# Editing a nanobody against an Enterobacter DUF5405 protein

The target is a DUF5405 domain-containing protein from Enterobacter.

Target sequence: MKLNIEVGSKYVITGTKFDLVLSEKKTVTDEKSKNFGNEIVSRLGYFSTFDKLVKELCHKEILESEAQSLAELKTHIDDLSIELAEGVNDFLERAQ

Starting nanobody, numbered sequentially along the chain: EVQLVESGGGLVQAGGSLRLSCVASGITLDKYRAAWYRQPPGNERDWVATIIYKTTNYADSVKGRFTVSRDNAKNTLYLQMNSLEPEDTATYYCWDYYNNIWGQGTLVTVSS

The two are predicted to dock like this:
């Protein structure tokens, strides 16, 4: 089974022989771009364990958050957690 | 042109129902995560509902009355609004998380 966990539309977790790979996906929305409508995949990092990958994902989402209160930040992280859990469940169901 | 377009707003009597639609064009709506917000006249934009995969969450003020849903085949997000109250009067916006774009809004006016 090839590891491919979609974490919502924005992220995907894949694997190499040795590492887990976290990547970010973005669709080009600039109608003037030659890449308009294409999905660009950017590698964010390689991780030896899943917990290290999740920590980096949370860190990136916190840094990029526009939350202006601790309550908003908590909601943002809660939503990310739901997205991750559902992404894992979706992958496991497909692997059966 | 890449855009989200809300529709289904209008004038309704208190106790009534409306169904809002948000259609993405020029781009695929986020297949997993989207939200509805509203801006009452003279106030800040408030969160209403979020859908993440099969999980839905609602602001306390609309729980039990509003239902968010998504039809990915039609590239559309919905908000079913029941038992409407005058306090629900607002411009309603959809928000696509992946593409980080907002719709132009649809006005809902609930009269007494």
């Amino acid at each position: 089974m090839k590891l491919n966990i979609e974490v919502g539309s924005k992220y995907v977790i894949t694997g190499t022989k040795f590492d887990l790979v976290l990547s970010e996906k973005k669709t080009v929305t600039d109608e003037k771009s030659k890449n308009f409508g294409n999905e660009i995949v950017s590698r964010l990092g390689y991780f030896s364990t899943f917990d290290k990958l999740v920590k980096e994902l949370c860190h990136k989402e916190i840094l990029e958050s526009e939350a202006q209160s601790l309550a908003e930040l908590k909601t943002h992280i809660d939503d990310l957690s739901i997205e991750l859990a559902e992404g894992v469940n979706d992958f496991l169901e497909r692997a059966q | 042109e890449v855009q989200l377009v809300e529709s289904g707003g209008g004038l309704v009597q208190a106790g009534g129902s409306l169904r809002l639609s948000c259609v993405a064009s020029g781009i695929t709506l986020d297949k997993y995560r989207a939200a509805w917000y509203r801006q009452p006249p003279g106030n800040e934009r408030d969160w209403v509902a979020t859908i993440i995969y099969k999980t839905t969450n609602y602001a306390d003020s609309v729980k039990g009355r509003f239902t968010v849903s998504r039809d990915n085949a039609k590239n559309t997000l919905y908000l079913q609004m029941n038992s409407l109250e005058p306090e629900d009067t607002a411009t309603y916006y959809c928000w696509d998380y992946y593409n980080n774009i907002w719709g132009q809004g649809t006005l809902v006016t609930v009269s007494s």

Every structure and binding effect described here is a computed prediction, not a measurement.

## CDR1 and the target's Ser9

Problem: Would K31T be considered an affinity-maturing change?

Solution: No, predicted affinity erodes sharply, and the starting design remains the incumbent. The binder's Lys31, in CDR1, only grazes the target's Ser9, yet the threonine mutant has no reliable docked position. So faint a contact does not explain the loss.

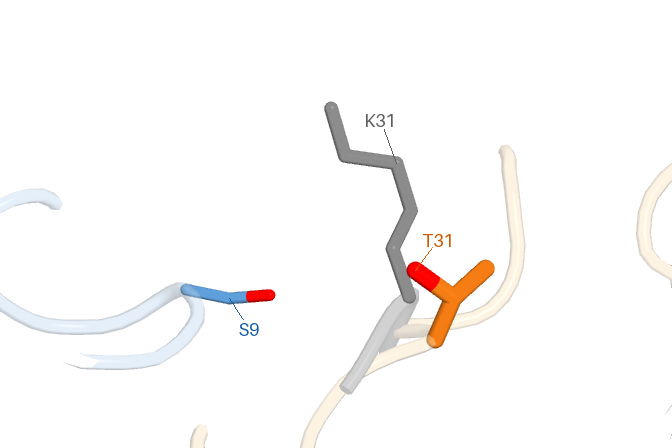
K31T overlaid on the incumbent's pose near Ser9, with the old side chain gray, the new one orange and target residues blue. In every panel, a dashed line is a polar contact in that particular model; the discussion ignores those that don't recur across predictions.

Problem: Do Y32R and I52H together weaken the interaction between the binder and the target?

Solution: Yes, the modelled interaction is far weaker. The binder's Tyr32, in CDR1, hydrogen bonds to the target's Glu6 and lies against Gly8 and Ser9. Its Ile52, in CDR2, rests on the target's helical Asp79, Ile82 and Glu83. The mutant cannot be placed with confidence, and this pair alone cannot tell us which edit is responsible.

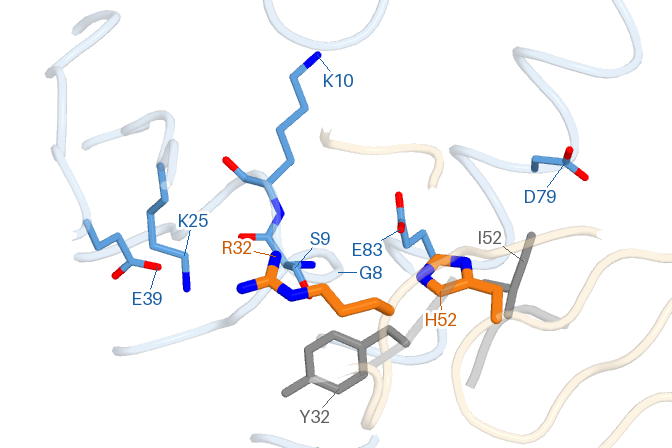
Y32R and I52H overlaid on the incumbent's pose, with target residues including Gly8, Ser9, Asp79 and Glu83.

Problem: Is binding impaired by Y32R alone?

Solution: Yes, predicted binding is severely impaired, again without a dependable pose. In this particular design, the tyrosine's fit against the target's Glu6, Gly8 and Ser9 may be something arginine cannot reproduce. Y32R is enough to account for the previous result, which leaves the effect of I52H unknown.

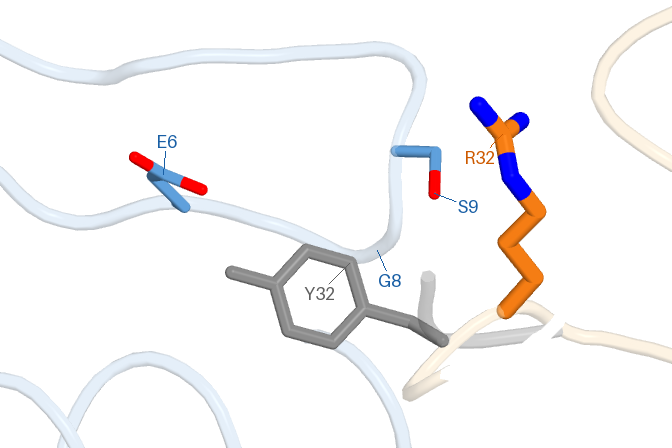
Y32R beside the target's Glu6, Gly8 and Ser9.

## CDR3 and its neighboring loops

Problem: Would Y98H count as affinity maturation?

Solution: No, computed affinity falls. The binder's Tyr98, in CDR3, nestles against the target's Ser9, Lys10, Lys25, Lys26 and Thr27. It hydrogen bonds to the backbone of Lys26 and Thr27, and to the side chains of Thr27 and Glu39. Histidine yields no convincing complex, probably because its smaller ring cannot match tyrosine's combination of surface and reach.

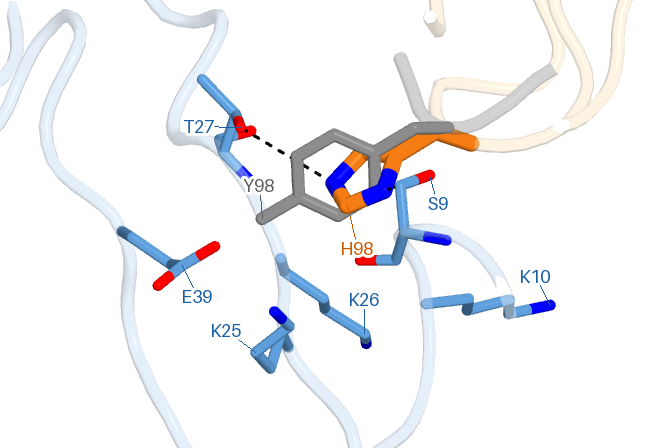
Y98H among the target's Ser9, Lys10, Lys25, Lys26, Thr27 and Glu39.

Problem: Do D30T and Y53S weaken the interaction?

Solution: Yes, they are predicted to weaken it greatly. The binder's Asp30, in CDR1, hydrogen bonds to the target's Ser9. Its Tyr53, in CDR2, bonds to the backbone of the target's Glu6 and Gly8 and leans on Gly8, Glu83, Glu86 and Gly87. Removing a charge and a ring together leaves the docking uncertain, and neither edit can be singled out.

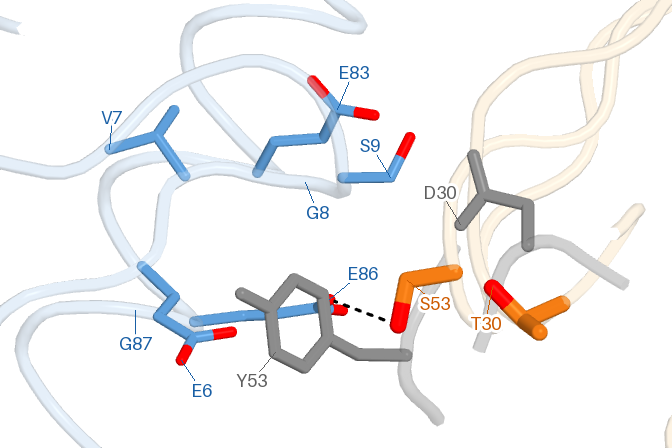
D30T and Y53S with target residues including Glu6, Gly8, Ser9, Glu83 and Glu86.

Problem: Is binding impaired by Y53P with Y97H?

Solution: Not at all; predicted binding is enhanced, and this mutant becomes the incumbent. Pro53 makes no lasting contact with the target, so the tyrosine's contacts there prove dispensable in this combination. In CDR3, His97 keeps Tyr97's packing on the target's Lys10 and hydrogen bond to Glu61, and now also lies against Glu61.

The binder's Arg33 gains a salt bridge to that same glutamate, while its Asp30 loses the bond to Ser9 and its Tyr32 leaves Gly8. The smaller histidine may give Arg33 room, or proline may stiffen CDR2 usefully, but the credit belongs to the pair.

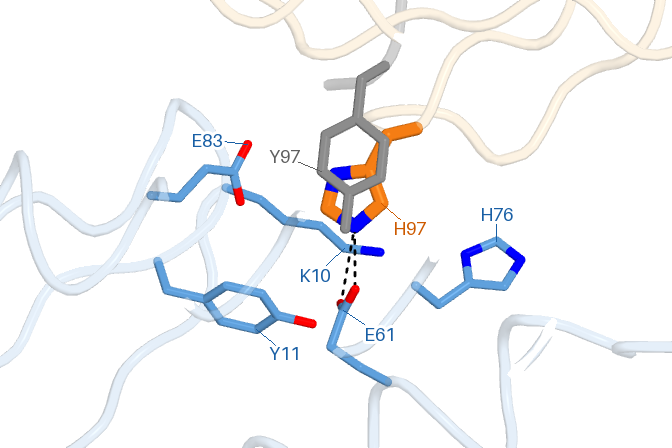
Y97H with the target's Lys10, Tyr11, Glu61, His76 and Glu83.

## CDR2 and the acidic helix

Problem: Would I52G mature affinity?

Solution: No, expected affinity drops steeply. The binder's Ile52 covers the target's Ile82 and neighboring Asp79 and Glu83. Glycine removes that nonpolar side chain and frees the backbone, and either effect could explain why no trustworthy pose emerges.

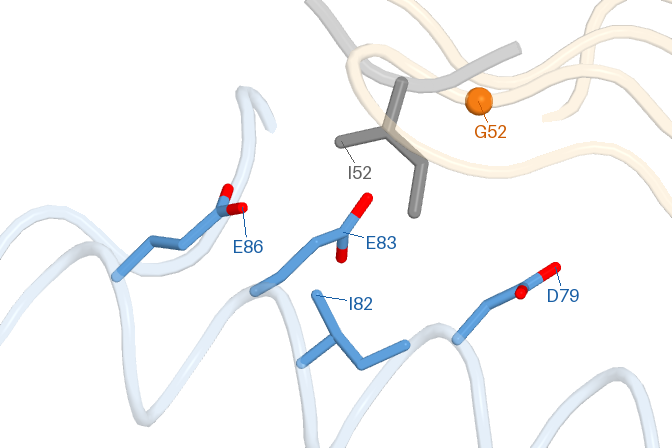
I52G facing the target's Asp79, Ile82, Glu83 and Glu86.

Problem: Do K31R and Y98R weaken the interaction?

Solution: Yes, the computed interaction is much weaker, with no clear docking. In the incumbent, the binder's Lys31 hydrogen bonds through its backbone to the target's Ser9, and its Tyr98 still bonds to Thr27 and Glu39. K31R preserves charge, whereas Y98R trades a ring for a positive group near the target's lysines. That makes Y98R the likelier suspect, though it is not isolated.

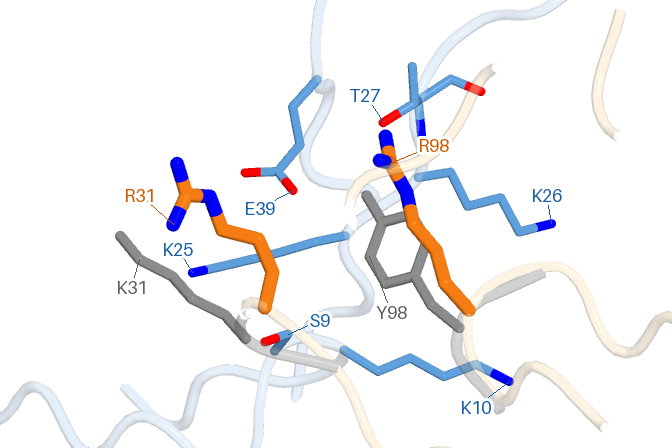
K31R and Y98R overlaid on the incumbent's pose near the target's Ser9, Lys10, Thr27 and Glu39.

Problem: Is binding impaired by I52V?

Solution: No, modelled binding is preserved, though with no clear gain the incumbent keeps Ile52. Valine still touches the target's Glu83 but gives up Asp79 and Ile82. Set beside the glycine result, this suggests that a branched nonpolar side chain matters more here than its full reach.

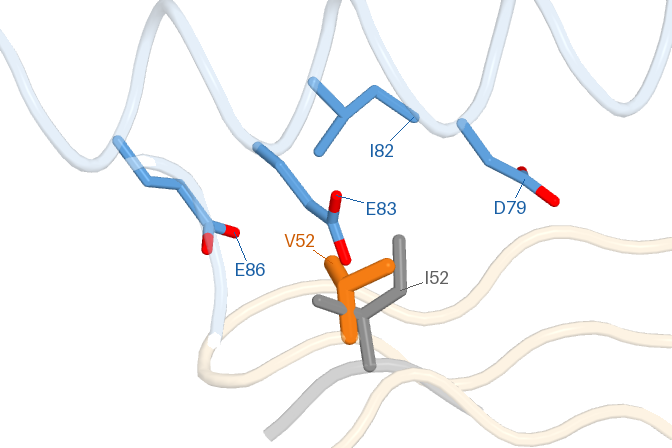
I52V facing the target's Asp79, Ile82, Glu83 and Glu86.

Problem: Would N57E be an affinity-maturing change?

Solution: No, predicted affinity erodes badly. The binder's Asn57, in CDR2, only brushes the target's Asp79 and Ile82. Glutamate would bring negative charge toward an already acidic helix, so repulsion is plausible, but the mutant docks too uncertainly to confirm it.

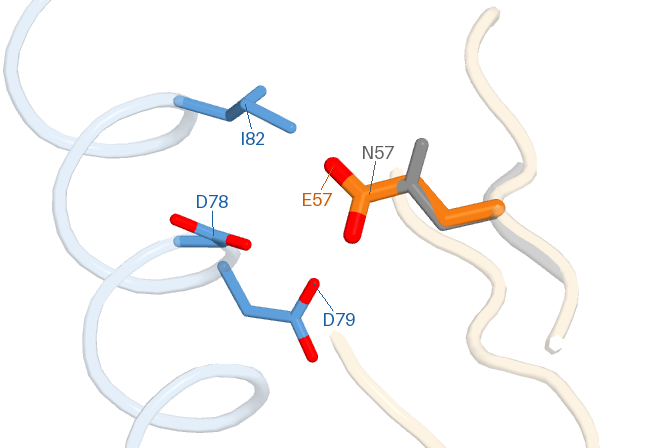
N57E overlaid on the incumbent's pose near the target's Asp78, Asp79 and Ile82.

Problem: Does K54A weaken the interaction?

Solution: Yes, by a wide margin in the prediction. The binder's Lys54, in CDR2, lies along the target's Glu86, whereas alanine only skims Ile82 and Glu86. A long, positive side chain probably suits this acidic surface better.

The changes also spread. The binder's Tyr37 gains a hydrogen bond to the target's Glu72, and its Trp47 settles on Ala71 and Glu72. Meanwhile its Arg33 loses packing on Glu83, Arg45 leaves Gln68, and Thr50 loses its bond to Asp79.

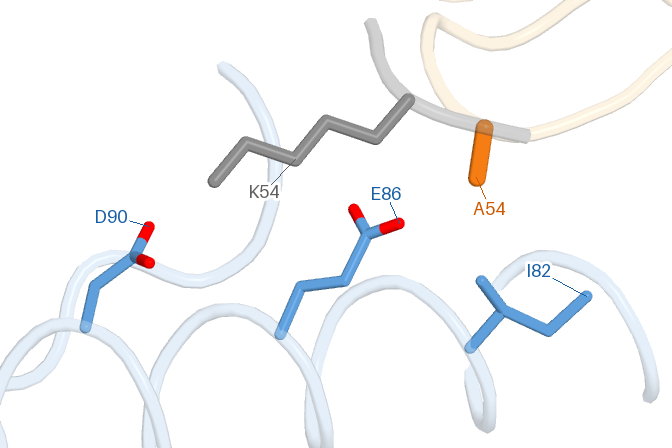
K54A near the target's Ile82, Glu86 and Asp90.

## CDR3 and the target's strands

Problem: Is binding impaired by Y98I?

Solution: Yes, computed binding is impaired. Isoleucine keeps contact with the target's Ser9 and Lys10 but loses Lys25, Lys26 and the hydrogen bonds to Thr27 and Glu39. A new bond from the binder's Asn100 to the backbone of the target's Glu64 does not compensate. Nonpolar bulk alone seems insufficient here.

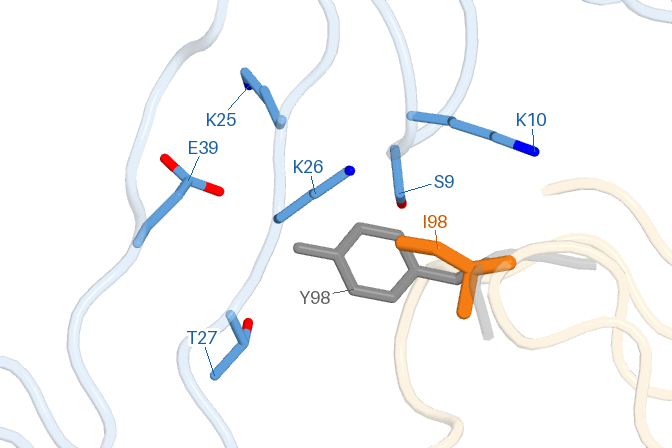
Y98I among the target's Ser9, Lys10, Lys25, Lys26, Thr27 and Glu39.

Problem: Would N57Q with Y98V mature affinity?

Solution: No, expected affinity is far lower, and no pose stands out as credible. Glutamine lengthens a binder residue at the edge of the target's Asp79 and Ile82, while valine removes the ring and hydroxyl of Tyr98. The isoleucine result suggests that valine is costly, but N57Q could contribute too.

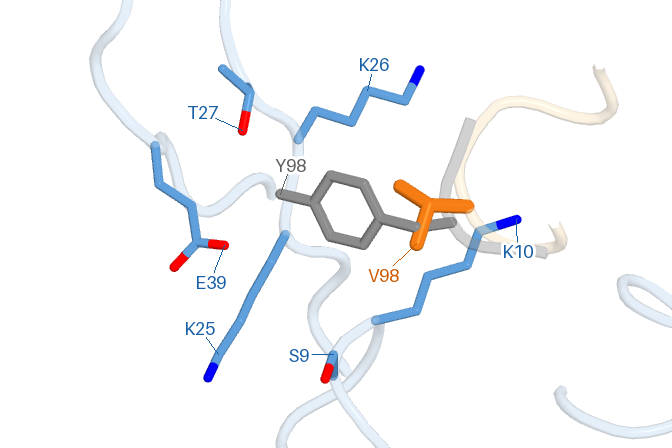
Y98V overlaid on the incumbent's pose near the target's Ser9, Lys10, Thr27 and Glu39.

## The Ser9 loop and the Glu86 patch

Problem: Does Y32R weaken the interaction in the incumbent carrying Pro53 and His97?

Solution: No, the predicted interaction tightens, and this mutant becomes the incumbent. The binder's Tyr32 by now rests only on the target's Ser9, and Arg32 does the same, so these contacts do not explain the gain.

The same edit was very damaging in the starting design, where tyrosine also engaged the target's Glu6 and Gly8. With those contacts gone there may be less to lose, and extra positive charge may suit an acidic target. A rejected edit can deserve another try once its surroundings change.

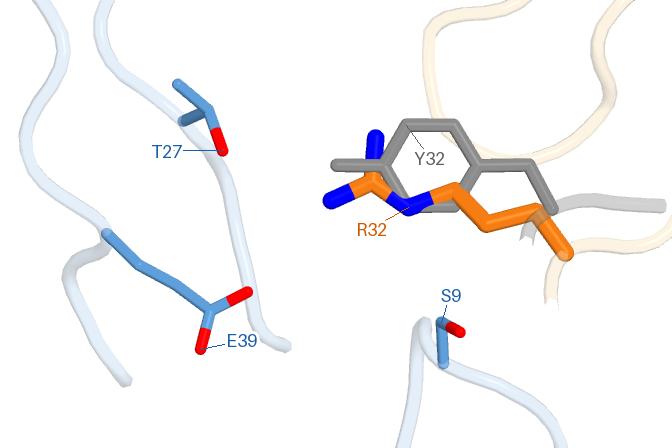
Y32R with the target's Ser9, Thr27 and Glu39.

Problem: Is binding impaired by R32P with Y98R?

Solution: Yes, modelled binding is heavily impaired. Pro32 hardly reaches the target's Ser9, and the binder's Lys31 loses its backbone bond to that serine. Arg98 touches Ser9 and Lys10, bonds to Thr27 and forms a salt bridge with Glu39, but loses tyrosine's packing on Lys25 through Thr27 and its bond to the Thr27 backbone.

New hydrogen bonds, from the binder's Arg33 to the target's His76 backbone and from its Thr55 backbone to Glu86, do not rescue the mutant. Either edit could be responsible.

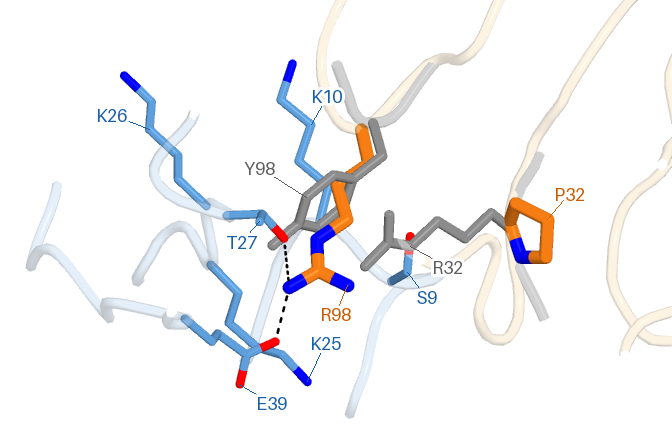
R32P and Y98R with target residues including Ser9, Lys10, Thr27 and Glu39.

Problem: Would K54G be considered affinity-maturing?

Solution: No, predicted affinity falls a long way. In this incumbent, the binder's Lys54 both lies on the target's Glu86 and forms a salt bridge with Asp90. Glycine offers neither length nor charge, and the mutant cannot be docked reliably, in keeping with the loss predicted for alanine.

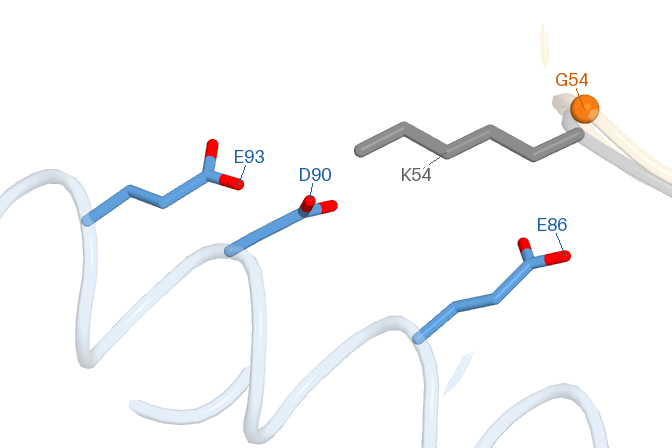
K54G overlaid on the incumbent's pose near the target's Glu86, Asp90 and Glu93.

Problem: Do K54R and Y98D weaken the interaction?

Solution: Yes, the computed interaction is weaker, and the incumbent stays. Arg54 keeps lysine's contacts with the target's Glu86 and Asp90 and adds a hydrogen bond to the Glu86 backbone. Asp98 retains only the packing on the target's Lys10 and puts its negative charge near Glu83.

The binder's His97 also loses its packing on Lys10 and Glu61, although its Arg33 gains a bond to the target's His76 backbone. The contacts point toward Y98D as the cause, but K54R is never tested alone.

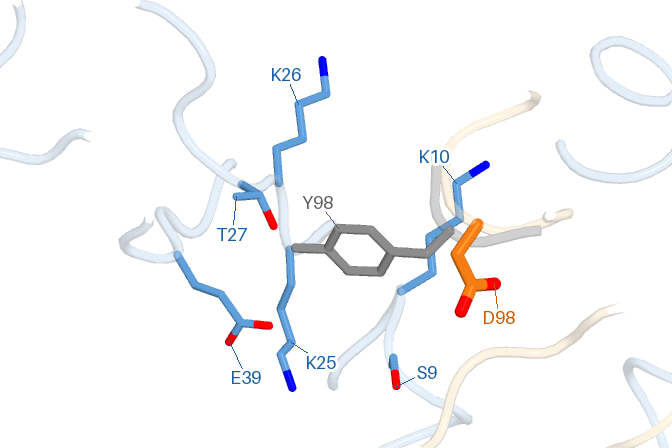
Y98D with the target's Ser9, Lys10, Lys25, Lys26, Thr27 and Glu39.

## The whole interface

The best design overall carries Y32R, Y53P and Y97H. It is predicted to bind far better than the start, with moderate confidence in the modelled interface.

Final sequence: EVQLVESGGGLVQAGGSLRLSCVASGITLDKRRAAWYRQPPGNERDWVATIIPKTTNYADSVKGRFTVSRDNAKNTLYLQMNSLEPEDTATYYCWDHYNNIWGQGTLVTVSS

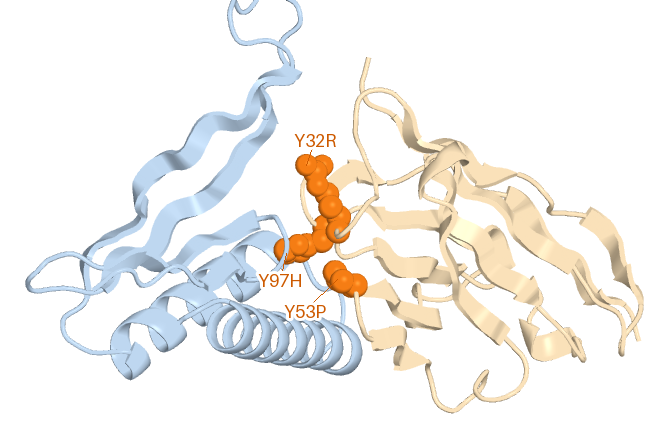
The final complex, with the target pale blue, the binder pale orange and side chains that differ from the start shown as orange spheres.

The predictions favor tyrosine at binder position 98, where a ring and hydroxyl suit the target's patch of Ser9, Lys10, Lys25 through Thr27, and Glu39. Every mutant that replaces it fares worse.

Toward the target's acidic helices, they favor positive side chains. The binder's Arg33 pairs with Glu61 and Glu83, its Lys54 with Asp90, and its framework Arg45 with Glu72. Position 52 is best kept branched and nonpolar, as isoleucine or valine. Supporting contacts come from the binder's Tyr37, Trp47, Thr50, Thr55 and Trp95, though these, like Arg33 and Arg45, are never edited.

The predictions also favor keeping Lys31 and Asn57, taking Pro53 and His97 together, and using Arg32 once that pair is in place. They argue against glycine at 52, glycine or alanine at 54, and added negative charge facing the acidic helix.